The target is a DUF4865 family protein from Cutibacterium.

Target sequence: LMDGYHGLEFKAYLIHEKVKGAPQNSYAPFYVWRDIEGMRQFCWGELGYSAIVRDFGRHPIQDWTVHQLVNGTADYSAARSLTVKTVPLPTSTAPSHCIEDITADFLAASTDSTIARVTAVDITTWTVILVELSSHDADQSPTNAIAYEVLHVSATA

Starting binder sequence: MSELKQRFVALVEAQLYIDNALEGLSEKTLKEIKEAIRRLRKFAENTDDDEFNSDTPFRAFIFRLS

The two are predicted to dock like this:
């Protein structure tokens, strides 16, 4: 009997295609963890990423520390797209002020199609990402964001 | 479709079933998973064989809540 990963808020199975503007075709599993122990078990435990490594090798995994997650009114089962916008932080201003300035409107402006909005920080590069999981199709996404098609979302309680 | 593409699809299919098993595999969830697998196969078939290698089709995004 296999259980899901402990502490997983959701996993989106994403694709991005050259015909839709990507630099290459890619499959991008996207995870939001609420418990770091589940992430550890996935990343270097026996059953998660290890299965991918066995067939496809070990490659860099990109990660960010979550700033905030806000759920909208649409259900995870309605997911059709995930969009990512990346914003560098200015070097001359305290990070706490920059992050709030960059994220506040995005977090407040959810729509009826919003399933979740996630803001997160990569402290190696000092960039913020603004992520929306949505029931809209990917072709309806803002022009300044990267839009992925969602094949499925697995969400745990 | 090539053997590498077939293994890729099989691996993601297994993950779909494993990741959704806790909620039970209702008829609705099974239909959603089968549609996701159909779309994944089309994605793999549409990817050039020389581009579809161990380095290219997997990009993972992992976020942590504090």
């Amino acid at each position: 009997l296999m259980d899901g990963y402990h502490g997983l808020e959701f996993k989106a199975y994403l694709i991005h295609e050259k015909v839709k503007g990507a630099p290459q075709n890619s499959y991008a599993p996207f995870y939001v963890w609420r418990d770091i122990e589940g992430m550890r078990q996935f990343c270097w435990g026996e059953l998660g990423y290890s299965a991918i490594v066995r067939d496809f090798g070990r490659h860099p995994i990109q990660d960010w520390t979550v700033h905030q997650l806000v759920n909208g009114t649409a259900d995870y089962s309605a997911a059709r797209s995930l969009t990512v916008k990346t914003v560098p932080l200015p070097t001359s201003t305290a990070p706490s002020h920059c992050i709030e300035d960059i994220t506040a409107d995005f977090l407040a402006a959810s729509t009826d199609s919003t399933i979740a909005r996630v803001t997160a920080v990569d402290i190696t590069t000092w960039t913020v990402i603004l992520v929306e999981l949505s029931s809209h199709d990917a072709d309806q996404s803002p022009t300044n964001a990267i839009a992925y098609e969602v094949l499925h979302v697995s969400a745990t309680a | 479709m090539s053997e590498l593409k077939q293994r890729f699809v099989a691996l993601v299919e297994a993950q779909l079933y494993i990741d959704n098993a806790l909620e039970g595999l209702s008829e609705k969830t099974l239909k959603e998973i089968k549609e996701a697998i159909r779309r994944l196969r089309k994605f793999a078939e549409n990817t050039d064989d020389d581009e579809f290698n161990s380095d290219t089709p997997f990009r993972a995004f992992i976020f942590r809540l504090s």

All structures and binding changes described here are computational predictions, not measurements.

## Step 1: Positions 20, 43 and 58

Each step alters the template, the best binder so far, which begins as the starting sequence. Binder Asn20 hydrogen-bonds to target His152 and Ser154. Binder Phe43 lies against target Ile15, Glu17 and Asn25 to Tyr27, and binder Phe58 against target Tyr27, Ile52 and Phe56. Would Asn20→Asp, Phe43→Met and Phe58→Asn together be expected to raise or lower binding?

Prediction: Lower it sharply, most likely. No reliable bound arrangement emerges, and the template stays. Losing two aromatic rings around target Tyr27 is a plausible cause, but the three changes cannot be separated.

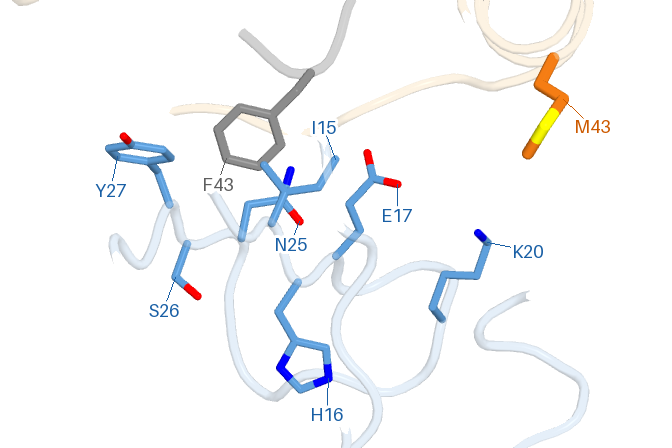
Phe43→Met overlaid on the template's pose near target Ile15, Glu17 and Tyr27, with the old side chain gray, the new one orange and target residues blue. In every panel, a dashed line is a polar contact in that particular model; the text follows the consensus of the predictions, so the two can differ.

## Step 2: Position 65

Binder Leu65 touches target Val32, Trp33, Arg34 and Val66, and pairs its backbone with Trp33. Does Leu65→Trp weaken the modelled interaction?

Prediction: No, it is essentially unaffected, and Leu65 stays. Tryptophan keeps those contacts and reaches target Leu69. This spot seems to have room for a larger hydrophobic group without rewarding it.

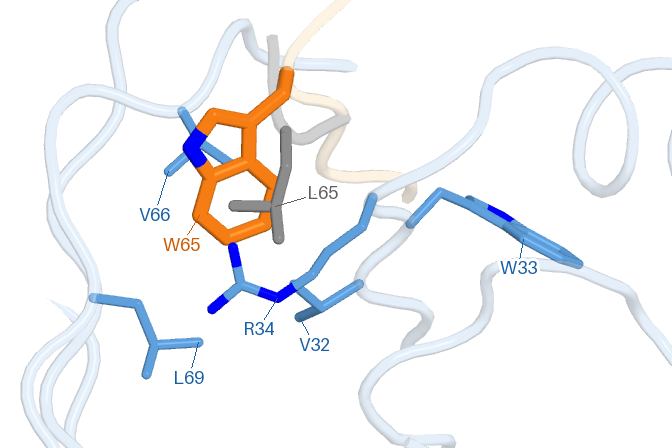
Leu65→Trp beside target Val32, Trp33, Arg34, Val66 and Leu69.

## Step 3: Position 11

Leu11, in the binder's first helix, rests on target Ala51 and Ile52. Is the effect of Leu11→Phe on computed affinity positive, negative or null?

Prediction: Null, so the template is unchanged. The ring adds contact with target Phe56, while small contacts elsewhere come and go. Leucine probably covers this hydrophobic patch well enough already.

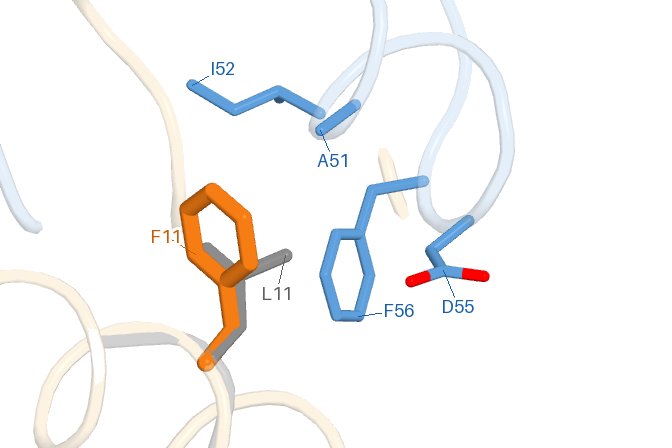
Leu11→Phe beside target Ala51, Ile52, Asp55 and Phe56.

## Step 4: Positions 8 and 64

Binder Phe8 sits against target Tyr27 and Phe56. Arg64, in the binder's strand, touches target Ile36 and Met39 and forms backbone hydrogen bonds with target Trp64 and Val66. Would you expect Phe8→Asn with Arg64→Gly to destabilise the complex?

Prediction: Yes, it is likely destabilised severely, and both changes are dropped. The binder has no dependable placement. Asparagine is a poor substitute in an aromatic cluster, and flexible glycine tends to loosen strands, so either could be responsible.

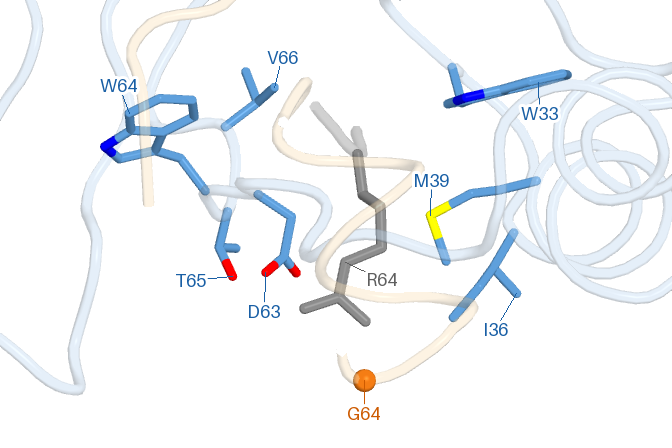
Arg64→Gly overlaid on the template's pose near target Ile36, Met39, Trp64 and Val66.

## Step 5: Position 63

Binder Phe63 nestles among target Phe30, Val32, Trp64, Ala120 and Ile129, its backbone paired with target Tyr31 and Trp33. Would Phe63→Gln be expected to raise or lower binding?

Prediction: Lower it greatly, so the template stands. This change alone leaves the model without a credible pose. The likely reason is that a polar amide is costly to bury in such a greasy pocket.

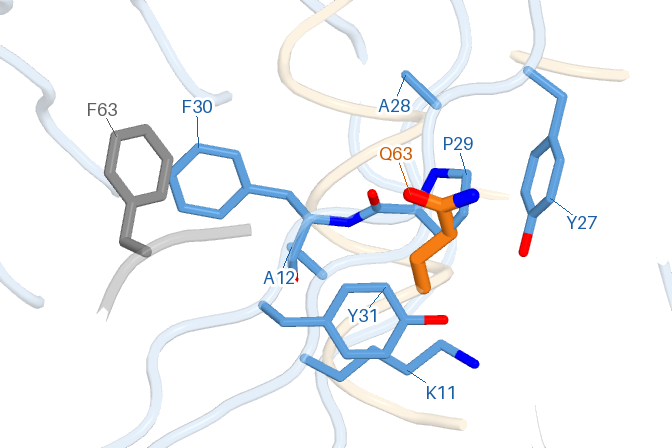
Phe63→Gln overlaid on the template's pose, with target Tyr27 to Tyr31 drawn.

## Step 6: Positions 32 and 62

Binder Glu32 only grazes target Ser77 and His152. Binder Ile62 contacts target Tyr31, Met39, Phe42 and Ile61, with backbone bonds to target Gln62 and Trp64. Do Glu32→Asp and Ile62→Val weaken the modelled interaction?

Prediction: No, it is about the same, and neither is adopted. Asp32 remains peripheral, while Val62 keeps only the Met39 contact and the Trp64 bond. Valine's preference for strands may help, but the contacts do not explain why these losses cost so little.

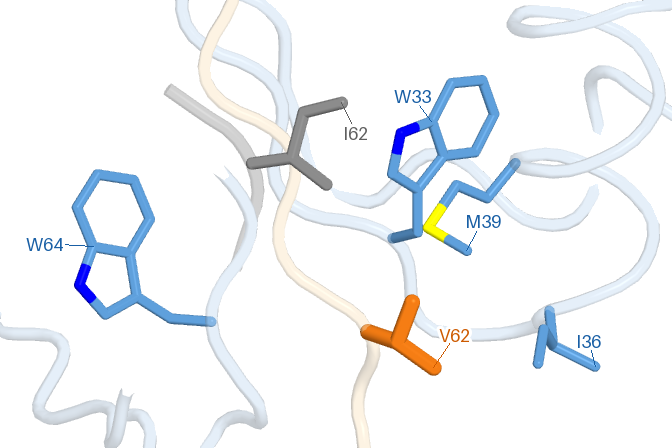
Ile62→Val near target Trp33, Ile36, Met39 and Trp64, with the old binder overlaid on the new pose.

## Step 7: Position 55

Asp55, in the binder's long loop, leans on target His59. Is the effect of Asp55→Leu on computed affinity positive, negative or null?

Prediction: Null, and Asp55 remains. Leucine touches target Phe56 as well as His59, but salt bridges from binder Arg39 to target Glu149 and from binder Asp48 to target Lys18 disappear. Gains and losses may cancel.

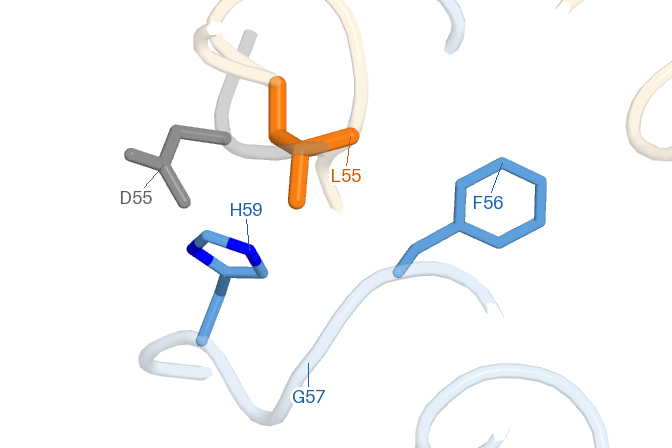
Asp55→Leu beside target Phe56, Gly57 and His59.

## Step 8: Position 51

Binder Glu51 forms a salt bridge with target Lys18, touches target Gln24 and hydrogen-bonds to the backbone of target Asn25. Would you expect Glu51→Asp to destabilise the complex?

Prediction: No, stability likely stays the same, as does the template. The shorter acid keeps only the salt bridge, which suggests that the other contacts contribute little.

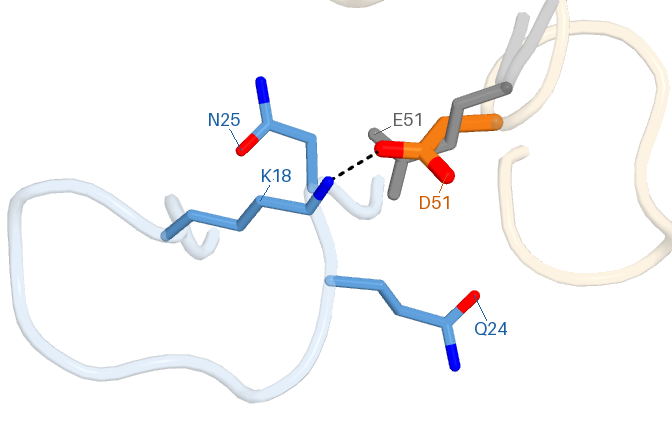
Glu51→Asp beside target Lys18, Gln24 and Asn25.

## Step 9: Positions 19 and 63

Binder Asp19 makes a salt bridge with target Lys11 and a hydrogen bond with target Tyr13. Binder Phe63 occupies the pocket around target Phe30, Val32 and Trp64. Would Asp19→Gln with Phe63→Leu be expected to raise or lower binding?

Prediction: Raise it, most likely, and both changes enter the template. Gln19 hydrogen-bonds to target Tyr5, Lys11 and Tyr13. Leu63 retains the pocket contacts and backbone pairing, and adds target Val66 and Val118. Either change could supply the gain. Taken with step 5, this suggests that the pocket needs a hydrophobic occupant, though not necessarily a ring.

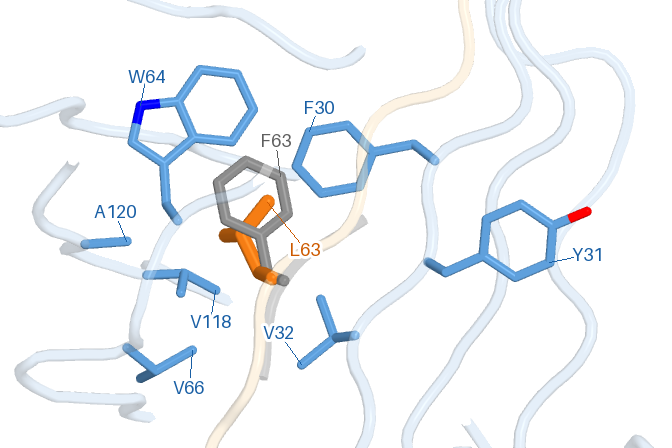
Phe63→Leu among target Phe30, Val32, Trp64, Val66, Val118 and Ala120.

## Step 10: Position 57

Pro57, in the binder's loop, shares a backbone hydrogen bond with target Tyr27. Does Pro57→Leu weaken the modelled interaction?

Prediction: No, the interaction tightens, and Leu57 is carried forward. It preserves that bond and settles against target Ser26. Elsewhere, binder Gln15 regains a backbone hydrogen bond to target Tyr13, and binder Leu65 meets target Glu9. Removing proline's rigid ring may let the loop and the following strand seat more comfortably.

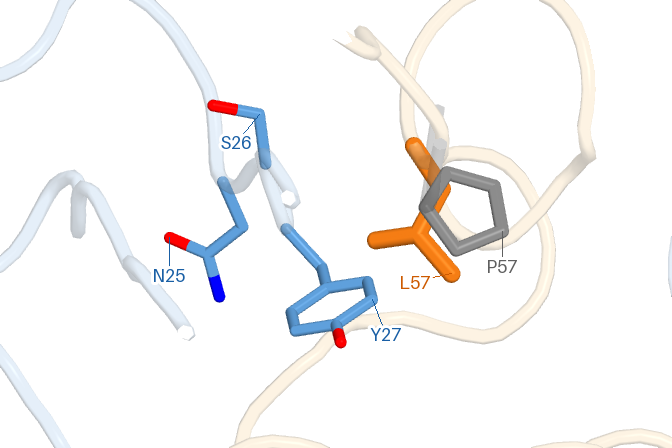
Pro57→Leu beside target Asn25, Ser26 and Tyr27.

## Step 11: Positions 16, 54 and 64

Binder Leu16 lies against target Tyr13 and His152, and binder Ser54 brushes target His59. Besides its backbone pairing, binder Arg64 now touches target Met39, forms a salt bridge with target Asp63 and hydrogen-bonds to target Thr65. Is the combined effect of Leu16→Trp, Ser54→Ile and Arg64→Lys on computed affinity positive, negative or null?

Prediction: Strongly negative, so all are discarded. No trustworthy pose is found. Tryptophan may crowd the helix against the target, and lysine may not reproduce arginine's bonds, but no change is isolated.

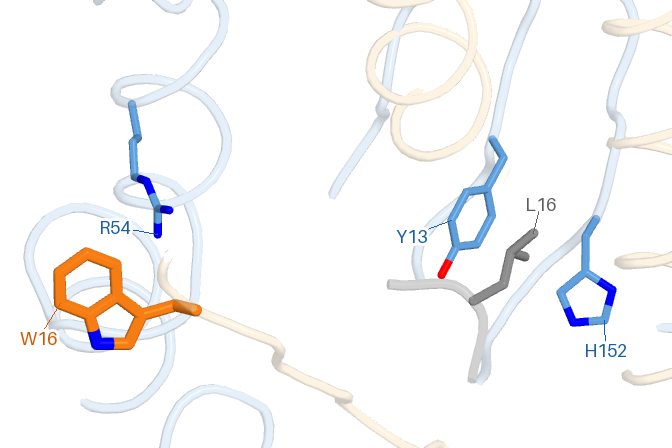
Leu16→Trp overlaid on the template's pose near target Tyr13, Arg54 and His152.

## Step 12: Positions 12 and 39

Binder Val12 fits against target Tyr13 and Tyr27. Arg39, in the binder's second helix, rests on target Leu151. Would you expect Val12→Tyr with Arg39→Asp to destabilise the complex?

Prediction: Yes, markedly, and the template is retained. The model cannot place this variant with confidence. Tyrosine may be too large for valine's space, while aspartate puts negative charge near target Glu149. Either or both could matter.

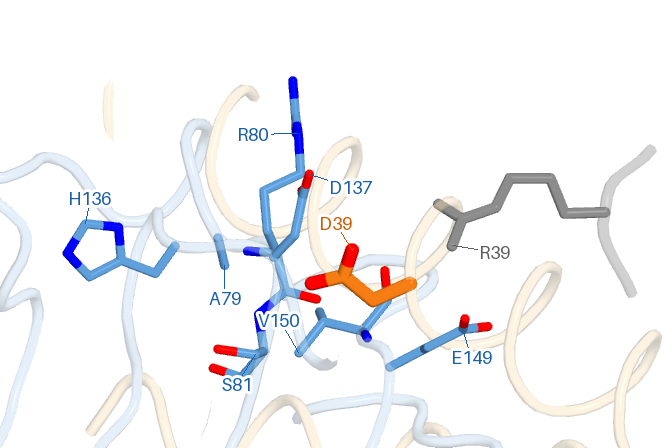
Arg39→Asp overlaid on the template's pose near target Arg80, Glu149 and Val150.

## Step 13: Positions 19 and 23

In the current template, binder Gln19 touches target Tyr5 and Ser154, and binder Glu23 touches target Thr156. Would Gln19→Asp with Glu23→Asp be expected to raise or lower binding?

Prediction: Neither; binding would likely be unchanged, and the template stays. Asp19 recovers its salt bridge to target Lys11 and hydrogen bond to target Tyr13, while Asp23 scarcely reaches the target. This hints that Leu63 mattered more than Gln19 in step 9, though the accompanying change leaves that uncertain.

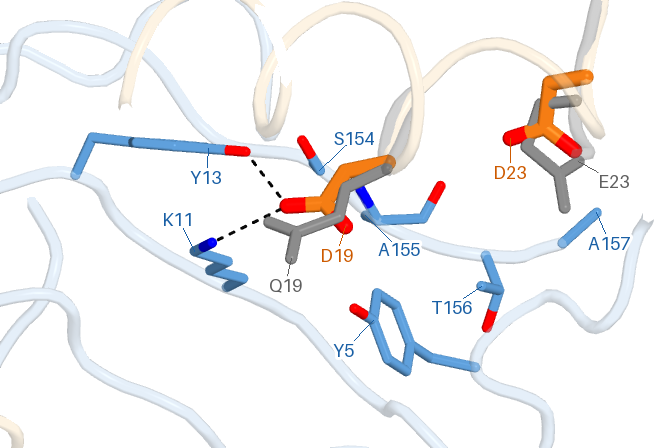
Gln19→Asp and Glu23→Asp near target Tyr5, Lys11, Tyr13, Ser154 and Thr156.

## Step 14: Position 22

Leu22, near the end of the binder's first helix, contacts target Met2 and Tyr5. Does Leu22→Arg weaken the modelled interaction?

Prediction: No, it is essentially unaffected, and the change is not taken up here. Arginine merely skims target Asp3 and His6. Packing against this end of the target chain appears dispensable.

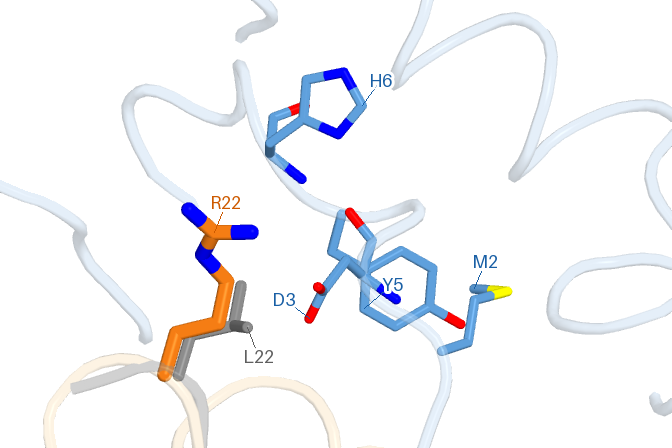
Leu22→Arg near target Met2, Asp3, Tyr5 and His6.

## Step 15: Position 55

Binder Asp55 now both touches and hydrogen-bonds to target His59. Is the effect of Asp55→Ser on computed affinity positive, negative or null?

Prediction: Null, so Asp55 stays. Serine keeps the contact without the hydrogen bond. Since aspartate, leucine and serine all fare alike, this position probably asks little of its side chain.

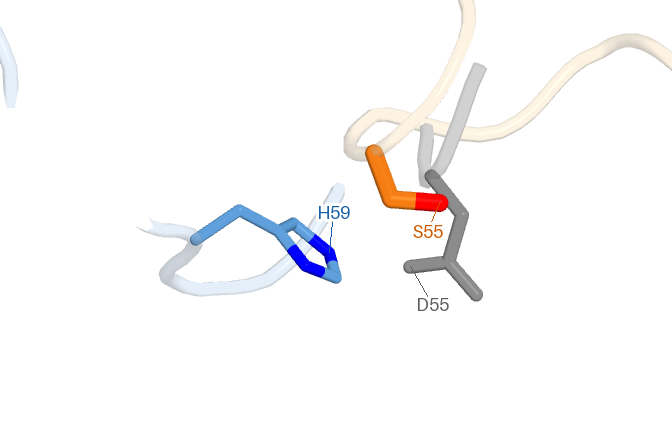
Asp55→Ser beside target His59.

## Step 16: Positions 8, 39 and 43

Binder Phe8 contacts target Tyr27 and Phe56, and binder Arg39 contacts target Leu151. Binder Phe43 covers target Ile15, Glu17 and Asn25 to Tyr27. Would you expect Phe8→Asn, Arg39→Trp and Phe43→Ile together to destabilise the complex?

Prediction: Yes, substantially, and none is kept. The binder adopts a different pose in which none of the new residues holds a stable contact with the target. Losing both rings may unseat the helices, although tryptophan's bulk could also contribute.

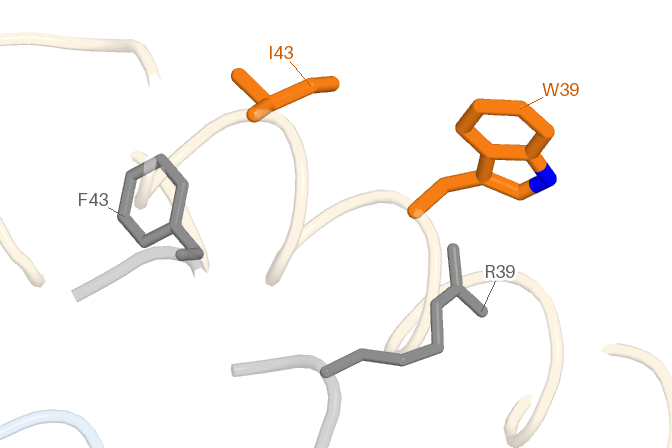
Phe43→Ile and Arg39→Trp, with the old binder overlaid on the new pose and no target residue near enough to draw.

## Step 17: Positions 22, 34 and 60

Binder Leu22 touches target Met2 and Tyr5, while binder Lys34 has no consistent target contact. Binder Ala60 lies against target Pro29 and Ile61, with a backbone bond to target Gln62. Would Leu22→Arg, Lys34→Glu and Ala60→Asp together be expected to raise or lower binding?

Prediction: Raise it, most likely, and all three join the template. Asp60 gives up the Gln62 bond but keeps alanine's packing and hydrogen-bonds to target His59, while binder Asp55 loses its bond to that residue. Arg22 only brushes target Met2, and Glu34 remains out of contact. Since Leu22→Arg alone was neutral, Asp60 is a plausible source of the gain, but an indirect effect of Glu34 cannot be excluded.

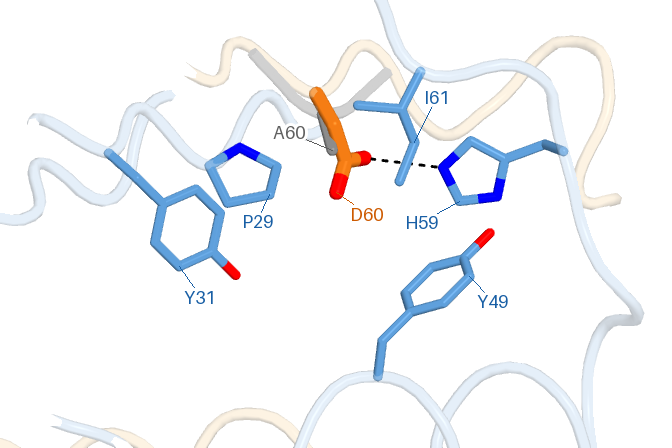
Ala60→Asp near target Pro29, Tyr31, His59 and Ile61.

## Step 18: Positions 46, 59 and 66

Binder Asn46 grazes target Asn25, and binder Ser66 has no lasting target contact. Binder Arg59 touches target Ala28 and pairs its backbone with target Tyr27. Do Asn46→Arg, Arg59→Ile and Ser66→Gly weaken the modelled interaction?

Prediction: No, it is about the same, and the template holds. Arg46 gains a salt bridge with target Glu17, Ile59 keeps only the backbone bond, and Gly66 stays clear of the target. The new charge pair may contribute little or be offset by lost packing.

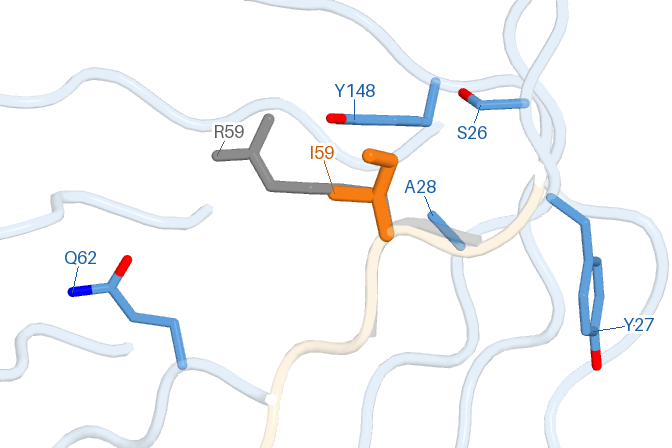
Arg59→Ile near target Ser26, Tyr27 and Ala28.

## The resulting design

The best design is the template from step 17, carrying Asp19→Gln, Leu22→Arg, Lys34→Glu, Pro57→Leu, Ala60→Asp and Phe63→Leu. It is predicted to bind far better than the starting binder, with a confidently modelled interface.

Final binder sequence: MSELKQRFVALVEAQLYIQNAREGLSEKTLKEIEEAIRRLRKFAENTDDDEFNSDTLFRDFILRLS

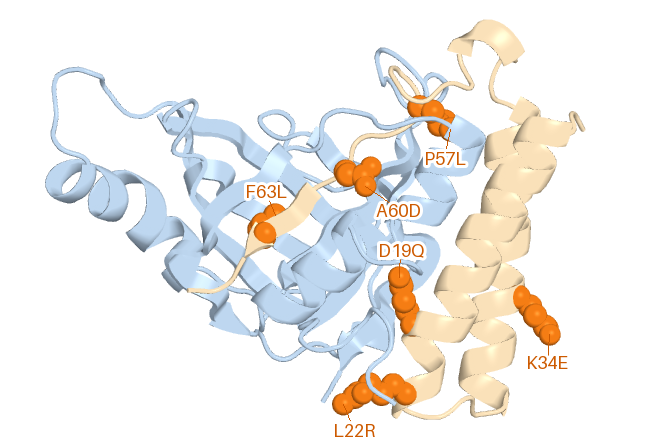
The final complex, with the target pale blue, the binder pale orange and side chains that differ from the start as orange spheres.

## What this target wants

The predictions favor a binder strand, around positions 61 to 65, that pairs its backbone with target Pro29 to Trp33 on one side and Gln62 to Val66 on the other. Position 63 needs a hydrophobic side chain: leucine or phenylalanine suits the pocket, whereas glutamine alone is enough to lose the modelled pose. In the preceding loop, leucine is favored over proline at 57, and aspartate at 60 may help by engaging target His59.

The predictions also favor keeping binder Phe8, Phe43 and Phe58 around target Tyr27, modest hydrophobic residues at 12 and 16 against target Tyr13, and arginine at 39 and 64. This evidence is less direct, because those positions change only in combinations. It argues against stripping the rings, adding bulk at 12 or 16, or putting glycine in the strand.

Binder positions 11 and 65 accept larger hydrophobic residues without predicted gain. Position 19 accommodates glutamine or aspartate near target Lys11, position 51 takes either acid near target Lys18, and positions 22 and 55 tolerate quite different side chains. Extra contacts at these sites do not by themselves improve predicted binding.